# Recognition of the toxin RelE by a helical minibinder

The target was RelE, the toxin of an addiction module from Lentisphaerota.

Target sequence: MKKKQYLEFPKLKEFLAGQSVEINAEYMRITDELEQEGKLEYPQGEKVEKDLFAIRIISAGNVRVFYVYAIQDRIYGIHGYVKKTQTIPQKELEYARKIVRELKRQGAL

Starting binder, 70 residues: MTPDEFHEARRALFREVMPLVNRIKRIVRSAAGAAENHRLATANVKAFQADDLARMRELHRQLLELERRQ

The two are predicted to dock like this:
């Protein structure tokens, strides 16, 4: 019995559709673990800040997927990007923060 | 099919794609076969992320047929 249900936002799905089958396979294995255990451990997962977490795809590529824990035992994958620098680009982080704020306003977190 | 059942069916089918693609890679001996394996794998990713389960099933069938012909 899995602990959480992982669901993807449409824009994240569009991003992943453009990534290799190897990246999508690694993503699937990590999100399977996330559903089964309800959490990820480093290095596959990290806490970015309060209410914001990231999946780290590091074997098949260099991709990050932001996710959040929500009500009703759900986790939402909200945004993905290709990691090109050591720090999270401000643009990607601000986009994720906007989504977190909206989810909070809706009472979904 | 309920949304939860759909979610699980989609993930279950995709979970089988990479092992099948890898099996074909190990046995294919032609450039045409290798190119078709890559095309089907790429299309499967797009169908998976588009929530197109019917398309995923058809692409999976084509991968199995490609494997059989090797």
């Amino acid at each position: 019995m899995k602990k959480k249900q992982y669901l993807e936002f449409p824009k994240l799905k569009e991003f992943l559709a453009g990534q290799s089958v190897e990246i999508n396979a690694e993503y699937m294995r990590i999100t399977d673990e996330l559903e089964q255990e309800g959490k990820l451990e480093y290095p596959q997962g990290e806490k970015v800040e309060k209410d914001l977490f990231a999946i780290r795809i590091i074997s098949a590529g260099n991709v990050r997927v932001f996710y959040v824990y929500a009500i009703q035992d759900r986790i939402y994958g909200i945004h993905g990007y290709v990691k090109k620098t050591q720090t999270i680009p401000q643009k990607e982080l601000e986009y994720a923060r906007k989504i977190v704020r909206e989810l909070k306003r809706q009472g979904a977190l | 099919m309920t949304p939860d059942e759909f979610h699980e069916a989609r993930r279950a089918l995709f979970r089988e794609v990479m092992p099948l693609v890898n099996r074909i890679k190990r046995i294919v001996r032609s450039a045409a076969g290798a190119a078709e394996n890559h095309r089907l794998a790429t299309a499967n990713v797009k169908a998976f992320q588009a929530d197109d389960l019917a398309r995923m099933r058809e692409l999976h069938r084509q991968l199995l047929e490609l494997e059989r012909r090797q």

The site lay mainly on the target's helices, where nonpolar Leu16, Ala17, Val21, Ala25 and Met28 were bordered by charged Lys13, Glu22, Asp32 and Glu35, beside a strand carrying Gln5 to Glu8. The binder faced it with its first two helices. Every structure and binding effect described here was predicted by computation, not measured. A script chose the binder mutations, and each variant was compared with the working design, the best so far.

## 1. Positions 46 and 49

Mutating lysine 46 and glutamine 49 to tryptophan gave a far poorer predicted binder. From helix 2, Gln49 had rested against target Lys13, Leu16 and Ala17 and hydrogen-bonded to Asn24, while binder Lys46 had grazed target Ala17. The variant could not be placed reliably, leaving the cause open.

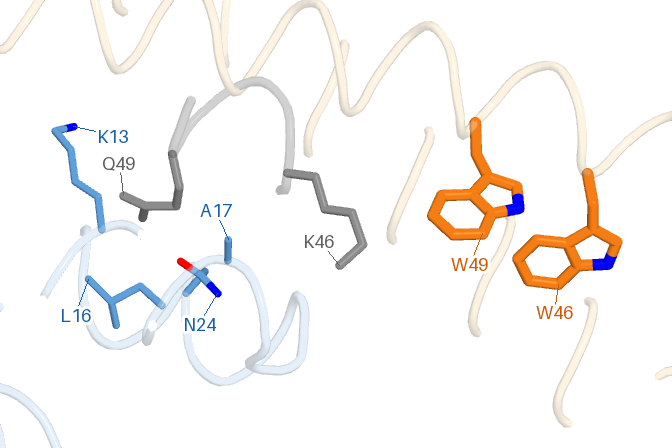
Tryptophans 46 and 49 overlaid on the earlier pose near target Lys13, Leu16, Ala17 and Asn24, with old side chains gray, new ones orange and target residues blue. Each close-up shows one of several predicted models, with close polar atoms joined by dashes; a bond that most other predictions lack is treated as absent in the text.

## 2. Positions 11 and 46

Arginine 11 to tryptophan, with lysine 46 to alanine, came out far behind in the prediction. Arg11, in helix 1, had touched target Met28, hydrogen-bonded to Thr31 and formed a salt bridge with Asp32. No dependable complex emerged. Tryptophan cannot supply that charge, although losing binder Lys46 may also have mattered.

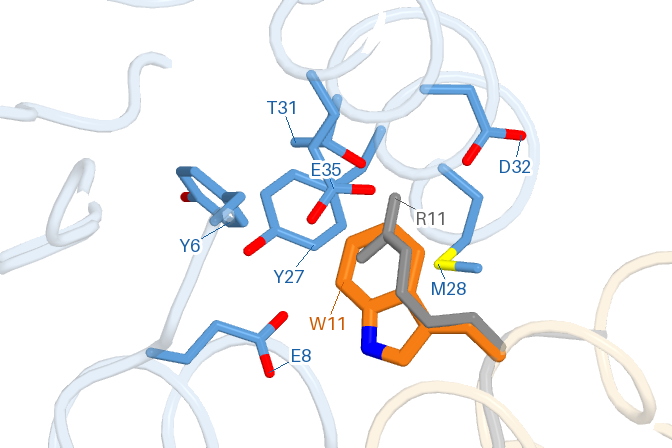
Arginine 11 to tryptophan, near target Met28, Thr31 and Asp32.

## 3. Positions 33 and 49

Glycine 33 to aspartate and glutamine 49 to methionine were expected to reduce affinity greatly. Gly33, in helix 2, had made no lasting contact. Methionine lacks the amide with which Gln49 could hydrogen-bond to target Asn24, a possible cost, but the variant's placement was too uncertain to tell.

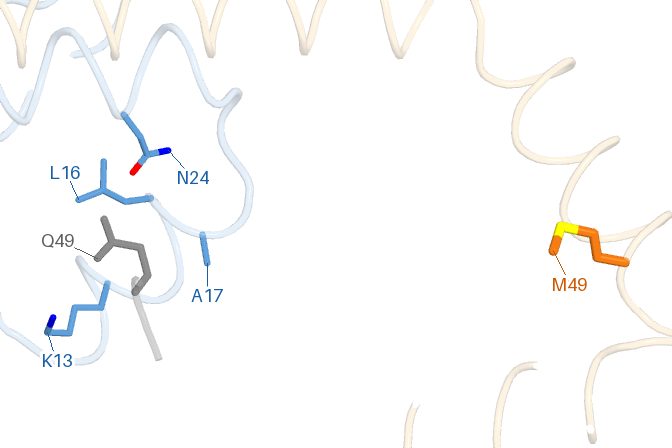
Glutamine 49 to methionine, overlaid on the earlier pose near target Lys13 and Asn24.

## 4. Positions 25 and 48

The variant with lysine 25 to isoleucine and phenylalanine 48 to lysine was a far poorer predicted binder. Lys25, in helix 1, had paired with target Glu22, and binder Phe48 had brushed target Lys13 and Met28. No convincing arrangement was found, perhaps partly because isoleucine cannot form a salt bridge.

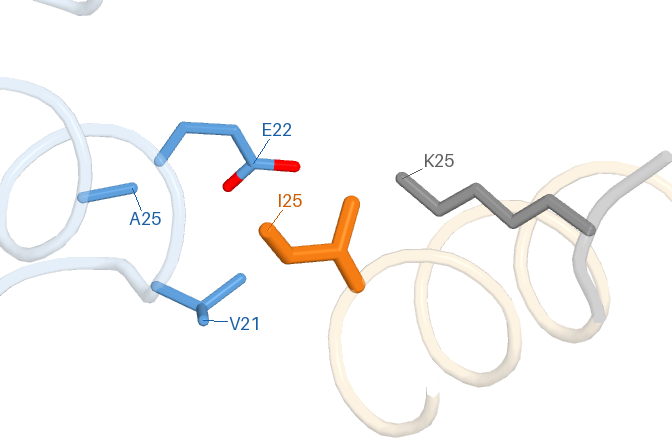
Lysine 25 to isoleucine, overlaid on the earlier pose near target Glu22.

## 5. Positions 7 and 15

Histidine 7 to tyrosine and arginine 15 to tryptophan, both in helix 1, came out behind in the prediction. Tyr7 kept the hydrogen bond to target Glu35 and reached Leu7 and the Tyr6 backbone. Binder Trp15 lay against target Met28 and Arg29 but replaced a salt bridge to Asp32 with a hydrogen bond. That exchange, and packing lost at target Ala17 and Ala25, may have outweighed the gains.

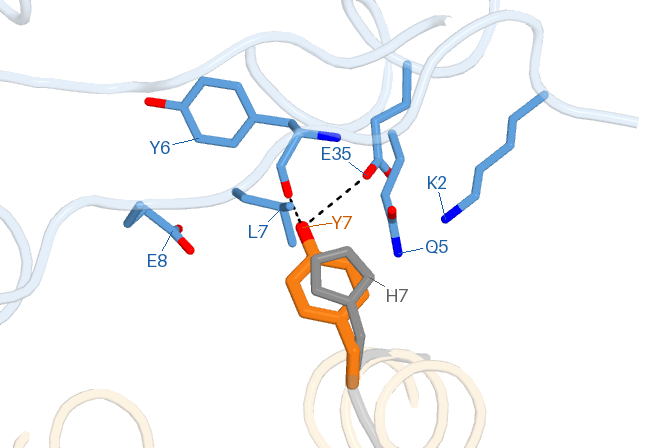
Histidine 7 to tyrosine, near target Tyr6, Leu7 and Glu35.

## 6. Positions 49 and 54

Glutamine 49 to tryptophan, with alanine 54 to proline, gave a better predicted binder and became the working design. Trp49 retained glutamine's contacts, including the hydrogen bond to target Asn24, and extended to target Glu8 and Tyr27. An indole offers both a broad face and a hydrogen-bond donor, which plausibly suited this patch. Pro54, in helix 3, made no lasting contact but may have contributed indirectly. In hindsight, Trp46 was the likelier liability in variant 1.

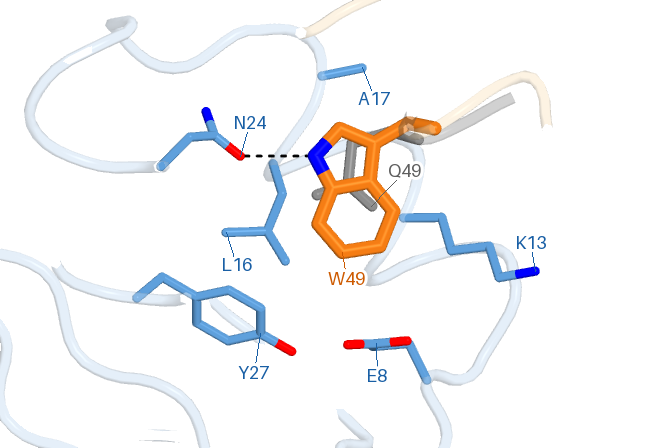
Glutamine 49 to tryptophan, near target Glu8, Lys13, Asn24 and Tyr27.

## 7. Positions 8 and 41

Changing glutamate 8 and alanine 41 to phenylalanine was expected to reduce affinity. Position 8, in helix 1, lost its salt bridge with target Lys2. Phe41, in helix 2, met only target Val21, as alanine had, while binder Phe14 and Met18 lost some packing, possibly through crowding.

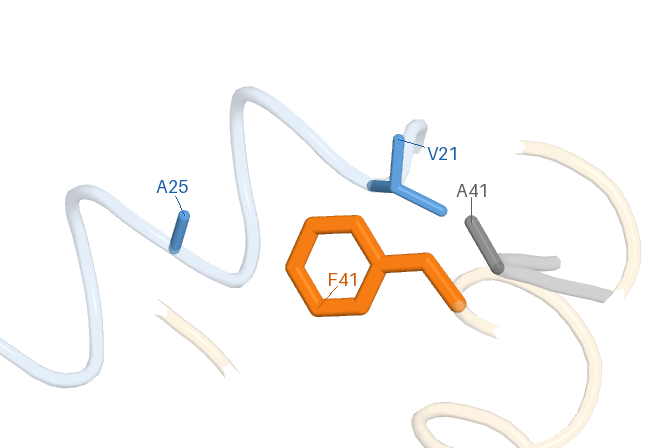
Alanine 41 to phenylalanine, near target Val21 and Ala25.

## 8. Positions 8 and 14

With glutamate 8 to arginine and phenylalanine 14 to asparagine, the variant fell far behind in the prediction. Phe14, in helix 1, had covered target Asn24, Ala25 and Met28. No trustworthy complex resulted, but asparagine would offer less nonpolar surface, and Arg8 could repel target Lys2.

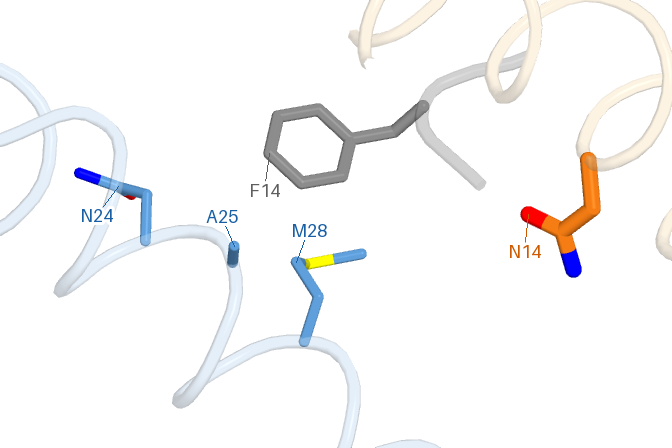
Phenylalanine 14 to asparagine, overlaid on the earlier pose near target Asn24, Ala25 and Met28.

## 9. Positions 6 and 19

Phenylalanine 6 to leucine and proline 19 to arginine were expected to enhance affinity, and both were kept. Neither position engaged the target steadily before or after, so contacts did not explain the gain. Removing a proline, which interrupts backbone hydrogen bonding, may have steadied helix 1.

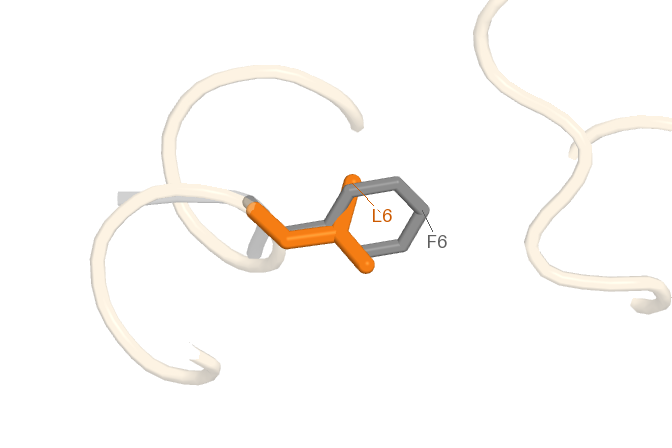
Phenylalanine 6 to leucine, with no target residue near enough to draw.

## 10. Positions 18 and 41

Methionine 18 to leucine, with alanine 41 to threonine, made a far poorer predicted binder. Both original residues had touched target Val21, and Met18, in helix 1, had also reached target Ala25. Branched replacements may have fitted less easily, though no reliable structure showed this.

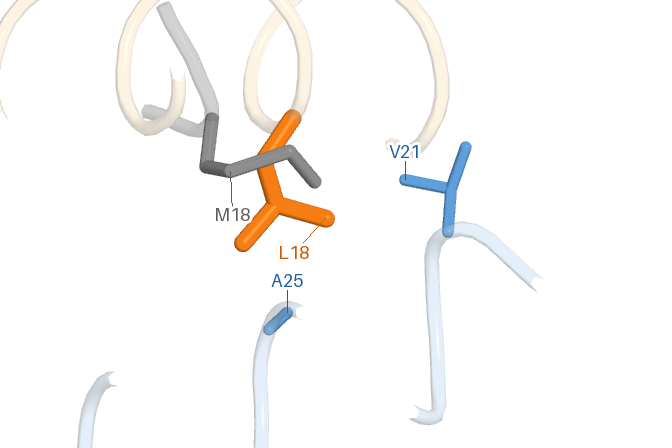
Methionine 18 to leucine, near target Val21 and Ala25.

## 11. Positions 11 and 48

Arginine 11 to asparagine and phenylalanine 48 to methionine came out far behind in the prediction. In the working design, Arg11 bridged target Asp32 and Glu35, and binder Phe48 leaned on target Met28. The variant's placement was unresolved, but short, neutral asparagine could not have reproduced those salt bridges.

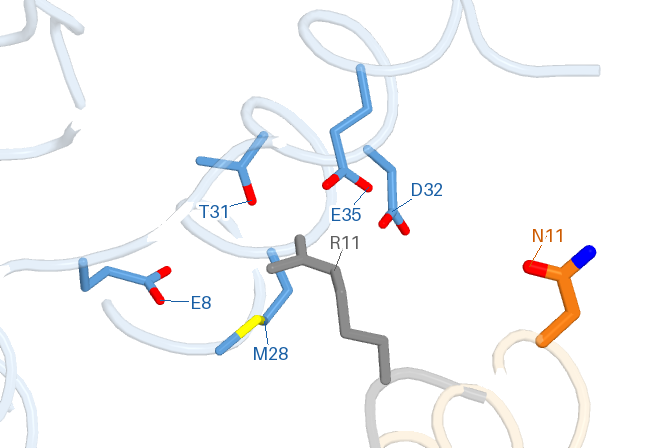
Arginine 11 to asparagine, overlaid on the earlier pose near target Asp32 and Glu35.

## 12. Positions 11 and 45

Mutating arginine 11 and valine 45 to methionine was expected to reduce affinity. Met11 touched target Met28 but gave up all of arginine's polar contacts, a likely cost beside an acidic patch. Met45, in helix 2, met target Val21 and Asn24 as valine had. Binder His7 and Asp51 also lost their respective links to target Glu35 and Lys13.

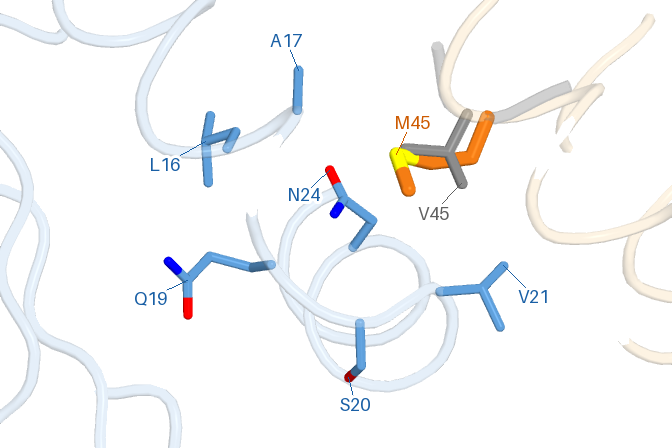
Valine 45 to methionine, near target Val21 and Asn24.

## 13. Positions 25 and 28

Lysine 25 to alanine and valine 28 to isoleucine yielded a far poorer predicted binder, with no well-defined complex. Binder Val28, in a loop, had lacked a steady partner. As in variant 4, losing the salt bridge to target Glu22 was a plausible but unisolated cause.

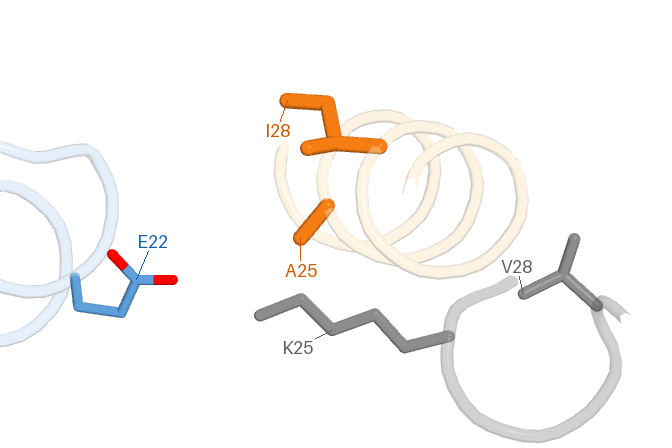
Lysine 25 to alanine and valine 28 to isoleucine, overlaid on the earlier pose with target Glu22.

## 14. Positions 46 and 49

Lysine 46 to tyrosine, with tryptophan 49 to valine, was expected to reduce affinity sharply. Lys46 had hydrogen-bonded to the backbone of target Ala17. The variant could not be positioned with confidence. Valine was probably too small to cover tryptophan's patch, and its side chain offered target Asn24 no hydrogen bond.

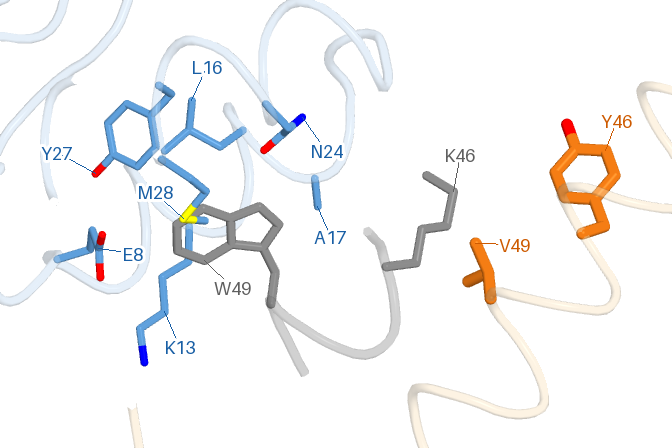
Lysine 46 to tyrosine and tryptophan 49 to valine, overlaid on the earlier pose near target Ala17, Asn24 and Tyr27.

## 15. Positions 44 and 48

Asparagine 44 to phenylalanine and phenylalanine 48 to arginine, both in helix 2, came out ahead in the prediction and entered the working design. Position 48 traded contact with target Met28 for a salt bridge to target Glu8, while position 44 remained without a steady partner. Binder His7 shifted from target Glu35 to the target's strand, and binder Asp4 and Arg11 gave up some hydrogen bonding. The new charge pair may have helped, but neither mutation was tested alone.

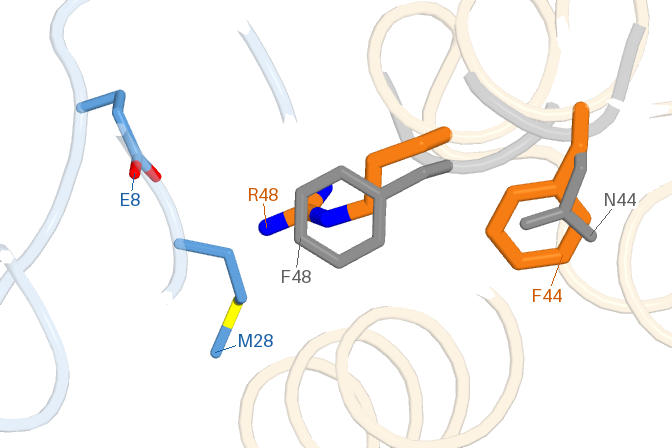
Asparagine 44 to phenylalanine and phenylalanine 48 to arginine, with target Glu8 and Met28.

## 16. Positions 7 and 51

Histidine 7 to alanine, with aspartate 51 to glycine, gave a poorer predicted binder. His7 had lain against target Gln5 and Leu7 and hydrogen-bonded to the Tyr6 backbone, while Asp51, in a binder loop, had paired with target Lys13. These contacts vanished, as did binder Arg48's salt bridge, which probably loosened this edge of the interface.

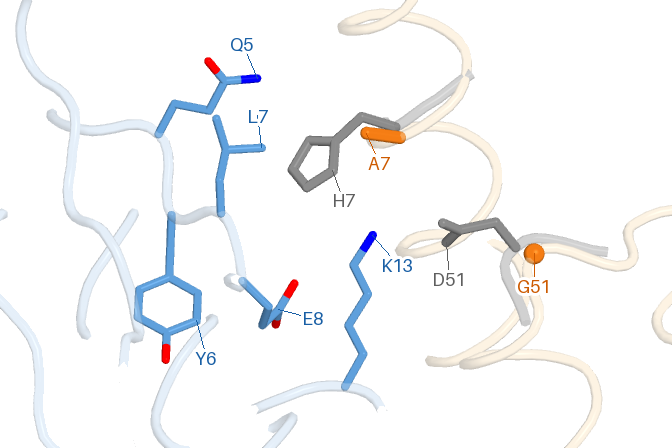
Histidine 7 to alanine and aspartate 51 to glycine, with target Gln5, Tyr6, Leu7 and Lys13.

## 17. Positions 8 and 45

Changing glutamate 8 and valine 45 to histidine left the variant behind in the prediction. His45 kept valine's partners and added hydrogen bonds to the target backbone at Ala17 and Gln19, but position 8 released target Lys2 and Gln5. That loss, with reduced packing by binder Arg15 and Met18, may have outweighed the new bonds.

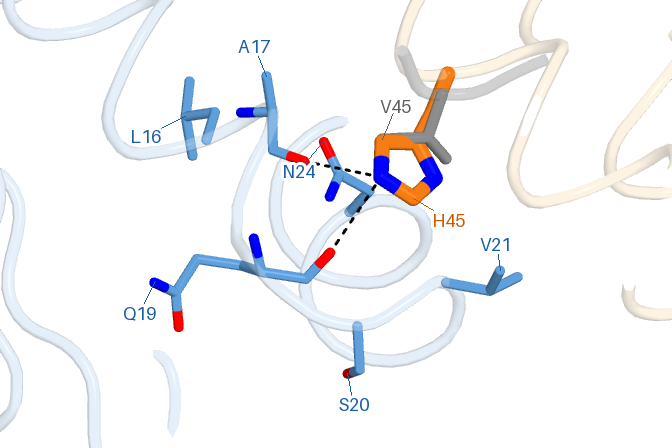
Valine 45 to histidine, near target Ala17, Gln19, Val21 and Asn24.

## 18. Positions 18 and 45

Methionine 18 to valine and valine 45 to tryptophan were expected to reduce affinity greatly. Position 18 kept target Ala25 but exchanged Val21 for Met28, and binder Trp45 added target Ser20 to valine's partners. The fit around target Val21 may have suffered, though the contacts hardly explained so large a drop.

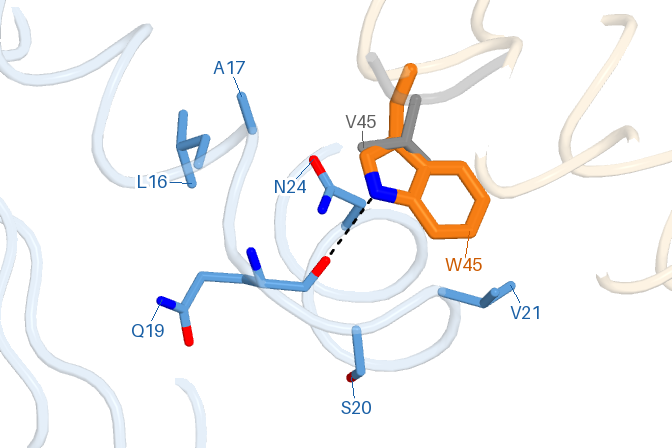
Valine 45 to tryptophan, near target Ser20, Val21 and Asn24.

## The resulting design

Variant 15 was the best overall and a far better predicted binder than the start. It carried Leu6, Arg19, Phe44, Arg48, Trp49 and Pro54.

Final sequence: MTPDELHEARRALFREVMRLVNRIKRIVRSAAGAAENHRLATAFVKARWADDLPRMRELHRQLLELERRQ

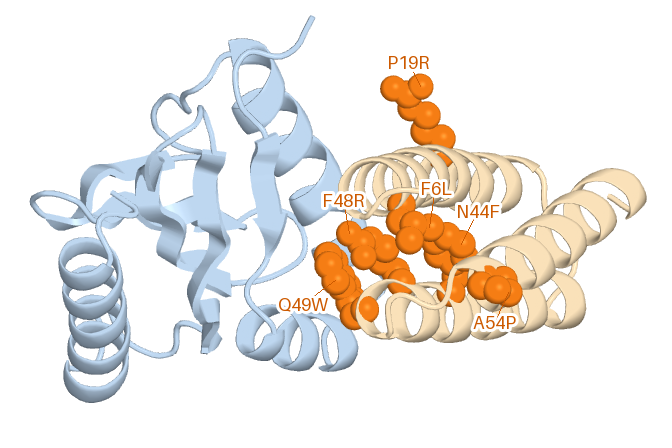
The final complex, with the target pale blue, the binder pale orange and mutated side chains as orange spheres.

Because mutations came in pairs, preferences at single positions remained inferences. The predictions favored a nonpolar center of binder Phe14, Met18, Ala41 and Val45 over target Val21, Ala25 and Met28, beside a large aromatic hydrogen-bond donor at binder position 49. Around it they favored complementary charges: binder Arg11 and Arg15 at the target's Asp32 and Glu35 patch, Lys25 at target Glu22, Arg48 at target Glu8, and acidic residues at binder positions 8 and 51 facing target Lys2 and Lys13. Binder His7 lined the target's strand.

The predictions disfavored variants that removed those charge pairs, replaced binder His7, Phe14, Met18 or Lys46, or enlarged binder positions 41 and 45.